# Mutating a nanobody against a Muribaculaceae AAA-ATPase-like domain-containing protein

The target is an AAA-ATPase-like domain-containing protein from Muribaculaceae.

Target sequence, possibly a single domain: MEKSFDRLEYLLSEELFFLRPGFSTAMLCREAGGREEDFDDYLMRNFGITLRDMVLLYAETYFRGVLDGK

Starting nanobody, numbered sequentially rather than by an antibody scheme: QVQLQESGGGLVQPGGSLRLSCAASGDISGFLIVGWYRQSPGKQRELVATIYLNGSTYHVYSVKGRFTISRENAKNAWYLQMNSLKPEDTGVYYCHAFLLRSRISWGQGTQVTVSS

Structure prediction before any mutation:
Amino acid sequence: MEKSFDRLEYLLSEELFFLRPGFSTAMLCREAGGREEDFDDYLMRNFGITLRDMVLLYAETYFRGVLDGK
Amino acid sequence: QVQLQESGGGLVQPGGSLRLSCAASGDISGFLIVGWYRQSPGKQRELVATIYLNGSTYHVYSVKGRFTISRENAKNAWYLQMNSLKPEDTGVYYCHAFLLRSRISWGQGTQVTVSS
């Protein structure tokens, strides 16, 4: 799971995967090489956050930067 | 490398209060997730509370209503206010930070002992 999480985090942080047309959490998990429920359990245990809310956190940070003219 | 240092632990009677502080060696305004974990004797390290960059928080069930996490970006610090302490809260408390790109930092730990 840790290696799959590193891949998932890279997709969110470096590739901005949430911007892709037709994006879904299922698509993200498939690209990261893991099951959505396993990622969700990992995130909740280690960070207290769902996968959906983790994705939203990355997206909010990105769009805040866009709105500020970056 | 960001370095984290806990403070504020100690010995306290049941029902008492402590306030833990985590000081970071650098700017924390971009830290996605910061939080507190604890390790009780004979148990694995467990999540206690987290606060996210967007200001929302999470507290595990066993501490909800008794502990409050907060974050002060201007002081490069976050805190855990612990009220109504119980003997089962005894353990080593670690501050934790998750940055971008899976970079994780841990503090050294501060002992909290709740005993008569």

Every structure and binding outcome here is a computer prediction, not a measurement.

1. What happens when the binder's CDR1 takes L32Y and I33V? The mutant scores far below the starting design, which remains the parent, the best design so far. In the parent, binder L32 lies against target Y58, and binder I33 against target F47 and M54. The mutations enlarge one hydrophobic side chain and shorten its neighbor, but the model cannot place the mutant reliably, so their separate effects are unclear.

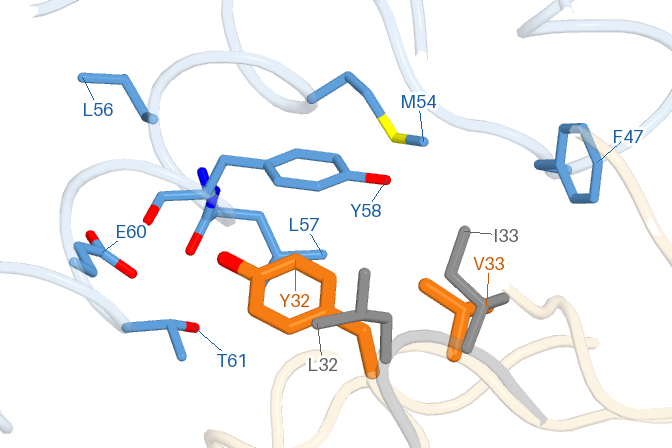
L32Y and I33V laid onto the parent's pose, with old side chains gray, new ones orange, and target residues, including F47, M54 and Y58, blue. The close-ups each come from a single predicted structure, whose polar contacts are dashed; some don't hold up in repeat predictions, and the text doesn't count them.

2. What if L32Y is paired with I33L instead? Binding is again predicted to weaken greatly, and the parent stays. Leucine keeps the size of isoleucine but branches farther from the backbone, so preserving bulk beside target F47 and M54 is not enough. With no dependable pose, the cause could be the shared tyrosine, the altered shape at binder position 33, or both.

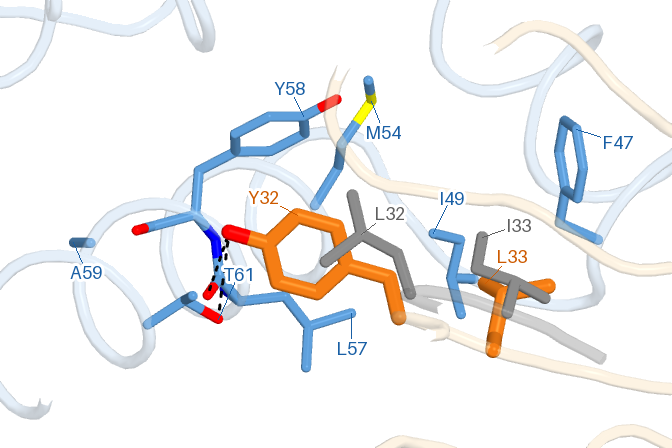
L32Y and I33L near target F47, M54, L57 and Y58.

3. How do N54V in CDR2 and H96V in CDR3 fare together? This mutant is far less likely to bind, by the model, and is dropped. Binder N54 rests on target L57 in the parent, while binder H96 meets target F47. Valine removes a polar amide at one site and a ring suited to an aromatic partner at the other. Either loss may matter, and the new contacts are too uncertain to read.

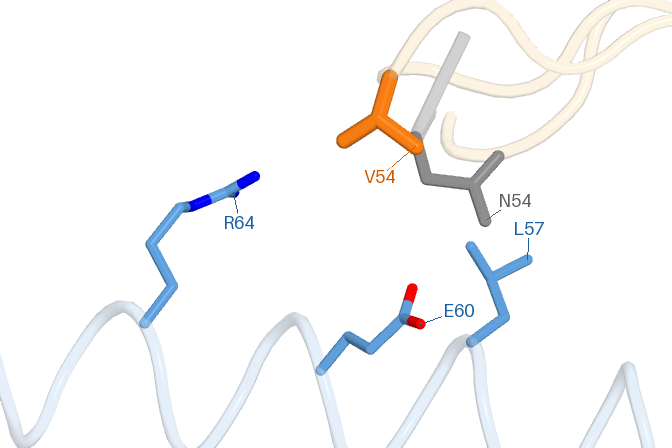
N54V superimposed on the parent's pose, with target L57, E60 and R64.

4. What does R101T do in CDR3? It scores about level with the parent and is not adopted. Binder R101 forms a salt bridge with target E14 and a backbone hydrogen bond to target E9, whereas threonine only grazes E9. Elsewhere, binder I33 gains contact with target I49, and binder Y52 loses its hydrogen bond to the backbone of target F47. The salt bridge appears dispensable, perhaps because water competes well for these charges.

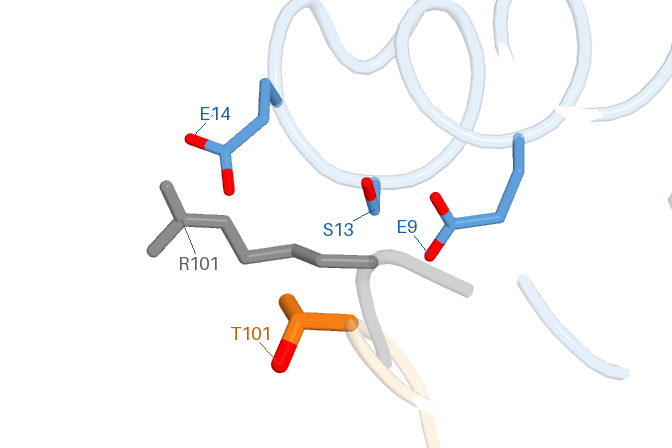
R101T beside target E9, S13 and E14.

5. What comes of combining V34L in CDR1 with R101G? The pair is predicted to strengthen binding, and this mutant becomes the parent. Binder G101 gives up the salt bridge to target E14 but keeps the backbone hydrogen bond to target E9, which needs no side chain. Neither valine nor leucine at binder position 34 touches the target consistently. Glycine may let the loop settle, or leucine may adjust the nanobody's own packing; the contacts do not explain the gain.

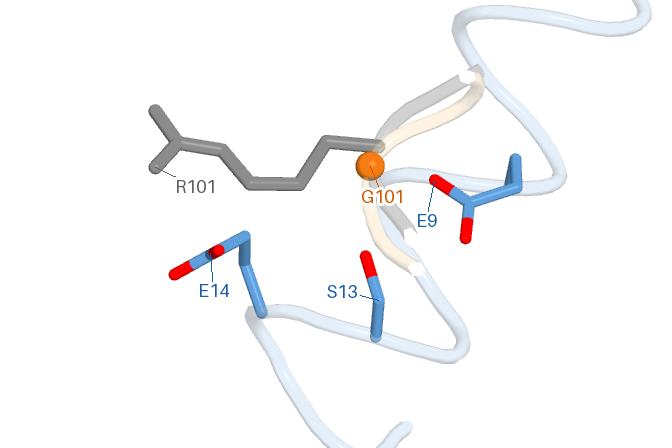
R101G with target E9, S13 and E14.

6. How does the model respond to Y52F in CDR2 and L100P in CDR3? The mutant scores above the parent, and both mutations are carried forward. Binder F52 still covers target I49 and L57, although the tyrosine's hydrogen bonds to the backbone of target F47 and G48 are gone. Binder P100 touches target Y58, as leucine did. A plain ring may suit the hydrophobic patch, and proline may stiffen the loop, but neither can be credited alone.

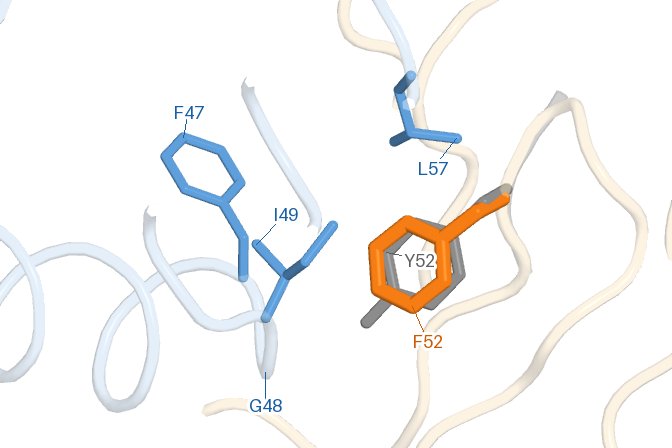
Y52F among target F47, G48, I49 and L57.

7. What follows from I33L together with Y58V in the binder's CDR2? Predicted binding weakens sharply, so the parent is kept. Its I33 sits against target F47 and M54, and its Y58 lies over target M44 and G48. Valine probably cannot cover that surface as a flat ring does, and leucine may fit differently from isoleucine. No trustworthy pose emerges to separate these explanations.

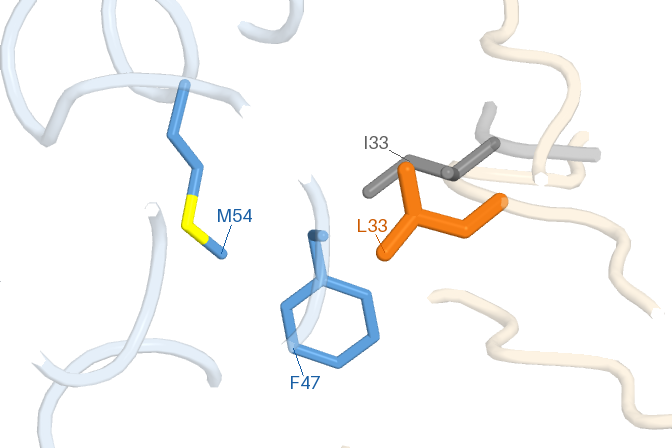
I33L next to target F47 and M54.

8. What is the effect of N54D alone? It makes the nanobody far less likely to bind, by the model, and is discarded. Aspartate is nearly the shape of asparagine, but it brings a negative charge to where binder N54 meets the hydrophobic target L57. The cost of shielding that charge from water is a plausible cause, though the model finds no convincing placement for the mutant.

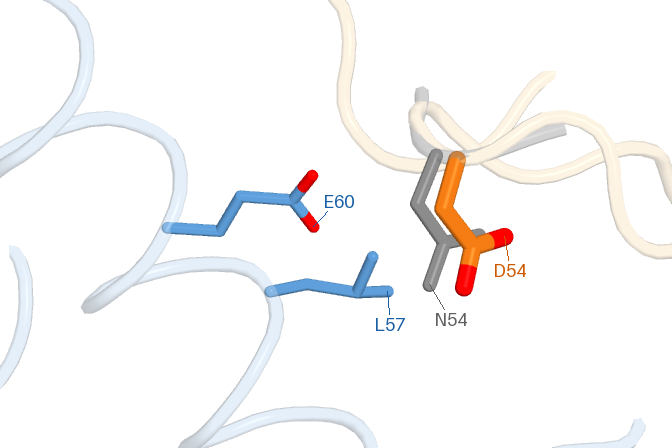
N54D near target L57 and E60.

9. How does L32Y do by itself? It scores far below the parent, which stands. Binder L32 now touches target L57 and Y58; tyrosine keeps both and reaches target T61, while binder N54 gains a hydrogen bond to target E60. However, binder I33 and F98 lose target M54, and binder P100 loses target Y58. The larger ring seems to prop the interface open, which may also have contributed in the first two mutants.

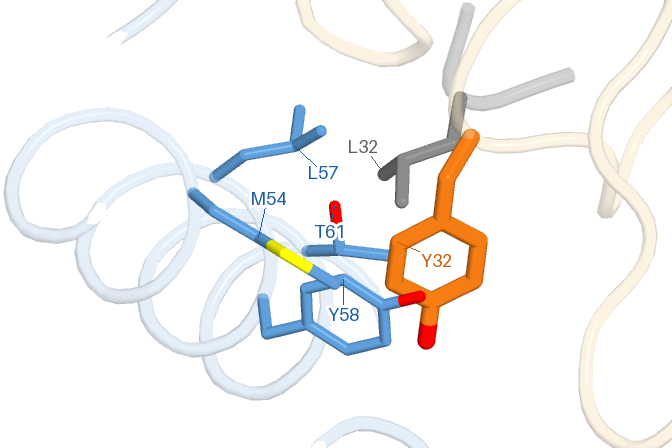
L32Y with target M54, L57, Y58 and T61.

10. What happens with L53S in CDR2? The mutant is more likely to bind, by the model, and takes over as the parent. Binder L53 leans on target T61, while serine only brushes target L57 and T61. Binder P100 also eases away from target Y58. Lost contacts do not by themselves explain a gain, but a small polar residue may sit more comfortably beside this partly polar stretch of helix.

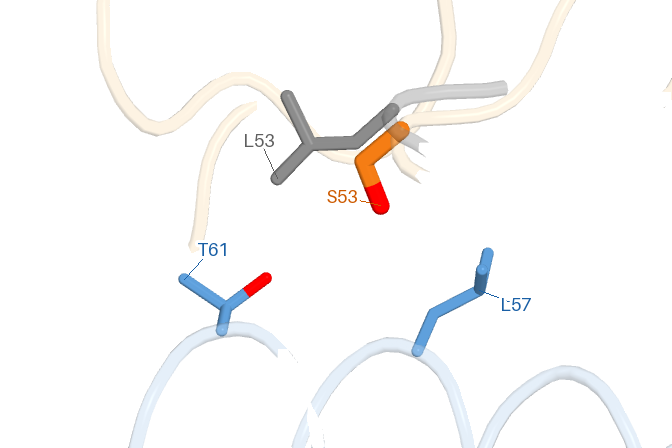
L53S beside target L57 and T61.

11. What if the binder takes Y58F in CDR2 and F98L in CDR3? Together they are predicted to weaken binding greatly, and neither is kept. In the parent, binder F98 nestles among target F5, E9, F47 and M54, and binder Y58 covers target M44 and G48. Leucine may be too small to fill the space F98 occupies. Still, the mutant's pose is uncertain, and the hydroxyl lost from binder Y58 could matter too.

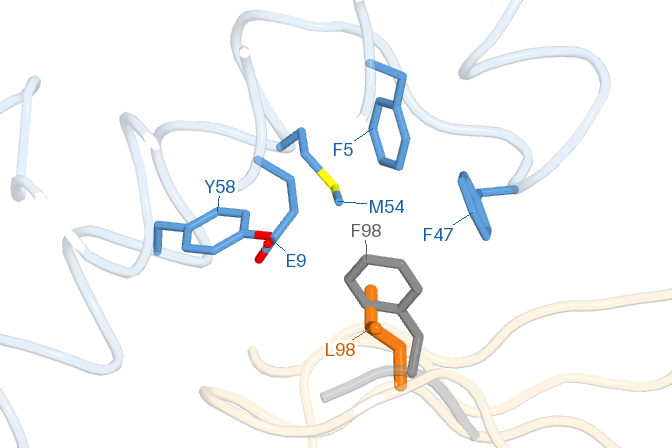
F98L laid onto the parent's pose, amid target F5, E9, F47, M54 and Y58.

12. How does S53W compare with the parent? It scores far below, so serine stays. Where binder S53 hardly reaches the target, tryptophan presses against target L57, E60 and R64, and hydrogen bonds to target T61 and the L57 backbone. These added contacts do not account for the drop. The bulky ring may crowd the helix or strain CDR2, and a larger contact surface need not mean a better fit.

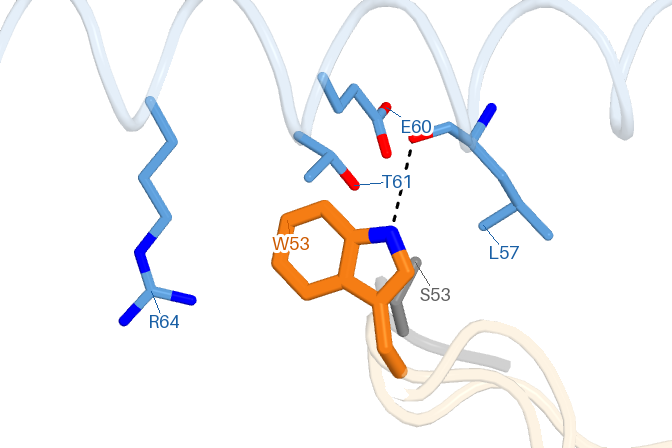
S53W alongside target L57, E60, T61 and R64.

13. What about S53I with the reversion P100L? Predicted binding is about unchanged, and the parent is retained. Both old residues only skim the target. Binder I53 now settles against target L57, binder L100 against target S13 and Y58, and binder S102 gains packing with target E9. The extra hydrophobic surface brings no net benefit, although opposing effects of the two mutations could be cancelling.

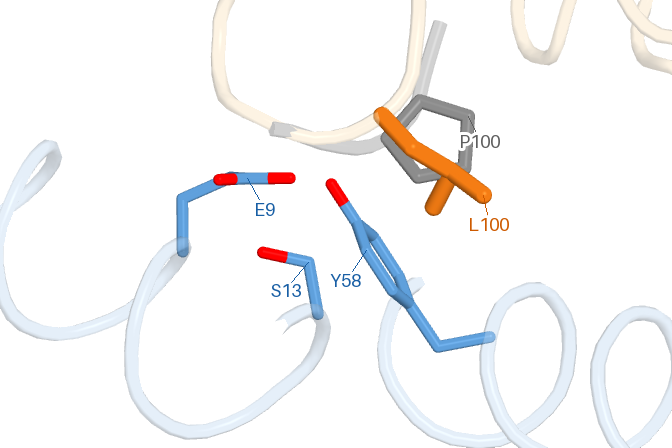
P100L near target E9, S13 and Y58.

14. What does F52I do in CDR2? The mutant is less likely to bind, by the model, and is set aside. Binder F52 spans target I49 and L57, but isoleucine reaches only L57. Binder I33 also loses target M54, and binder N54 loses target L57. Hydrophobic character alone seems insufficient here, and the ring's breadth may help seat the residues around it.

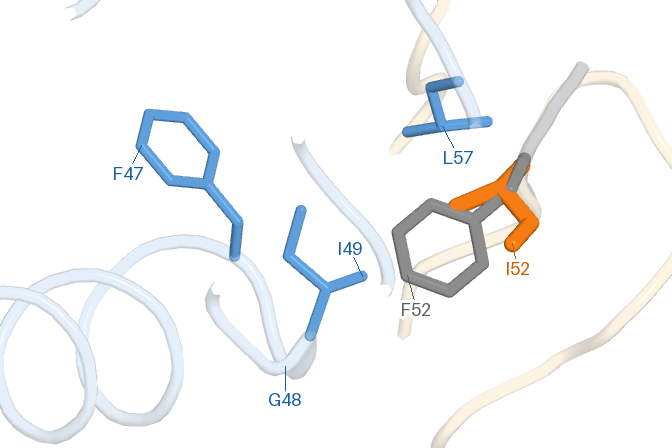
F52I with target F47, G48, I49 and L57.

15. And if F52I comes with G101W in CDR3? This mutant scores far below the parent and is not carried forward. The contacts lost with F52I alone are lost again. Binder W101 meets target S13, but lacks glycine's backbone hydrogen bond to target E9. Since the drop exceeds that of F52I alone, tryptophan probably adds a penalty, perhaps through its bulk, as threonine gave up the same bond at no evident cost.

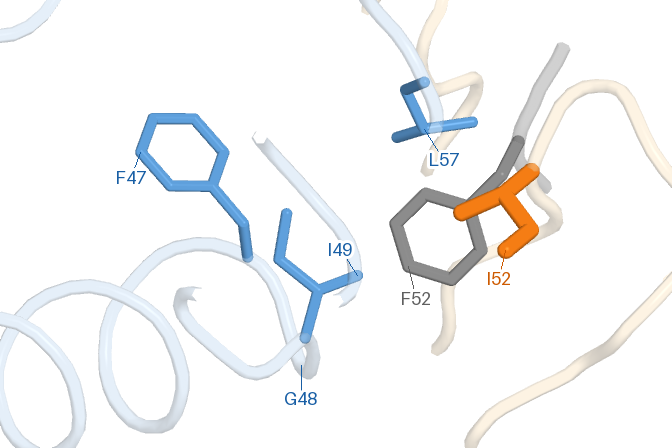
F52I in the double mutant, near target F47, G48, I49 and L57.

16. What is the result of I33Y in CDR1? It is predicted to weaken binding severely, leaving the parent in place. Binder I33 fits against target F47 and M54, which binder F98 also touches. There is probably too little room in that hydrophobic cluster for a long ring with a polar tip, though the model gives no reliable arrangement to check.

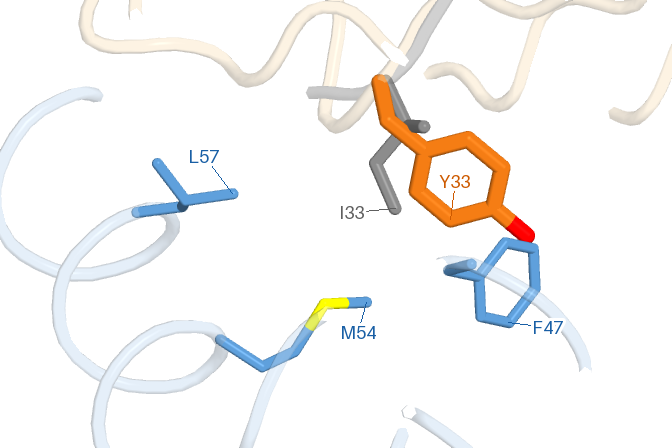
I33Y superimposed on the parent's pose, with target F47, M54 and L57.

17. How do the neighboring mutations F52D and S53D fare? The mutant scores far below the parent and is rejected. Binder D53 forms a salt bridge with target R64, which serine could not, while binder D52 keeps target L57 but loses target I49. Binder I33 and N54 part from target M54 and L57, respectively. The new charge pair apparently cannot offset putting an acid on a hydrophobic patch, though neither mutation is tested alone.

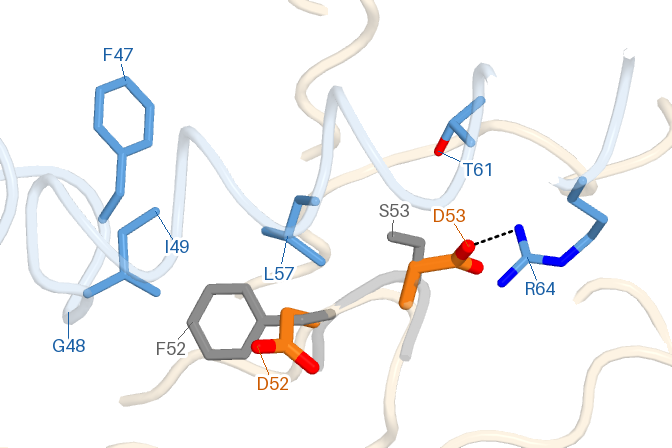
F52D and S53D with target residues including I49, L57, T61 and R64.

The best design overall is mutant 10, carrying V34L, Y52F, L53S, L100P and R101G. It scores far above the starting nanobody, and the model is confident in its interface.

Final sequence: QVQLQESGGGLVQPGGSLRLSCAASGDISGFLILGWYRQSPGKQRELVATIFSNGSTYHVYSVKGRFTISRENAKNAWYLQMNSLKPEDTGVYYCHAFLPGSRISWGQGTQVTVSS

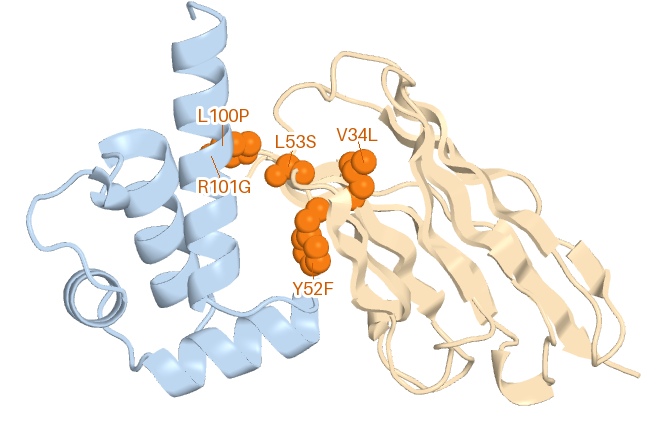
The whole final complex, with the target pale blue, the binder pale orange, and side chains that differ from the start as orange spheres.

What does this target want from a binder? The predictions favor closely fitted hydrophobic side chains over target F47, I49, M54, L57 and Y58. On the binder, that means medium-sized aliphatic residues at L32 and I33, an aromatic ring at F52, and neutral N54 beside target L57. Binder Y58, H96 and F98 also look worth keeping as rings, although each was changed only in a double mutant.

Several other contacts persist from start to finish. Framework L47 touches target F47, and binder Y37 and T50 hydrogen bond to the backbone of target N46 and F47, respectively. The binder's backbone at positions 101 and 102 holds target E9. The best design has small residues at positions 53 and 101, and does without a salt bridge to target E14.

The predictions disfavor tyrosine at binder positions 32 and 33, tryptophan at 53 and probably 101, aspartate at 54, and loss of the ring at 52. They also argue against new contacts at the edge of the interface that come at the expense of packing around target M54.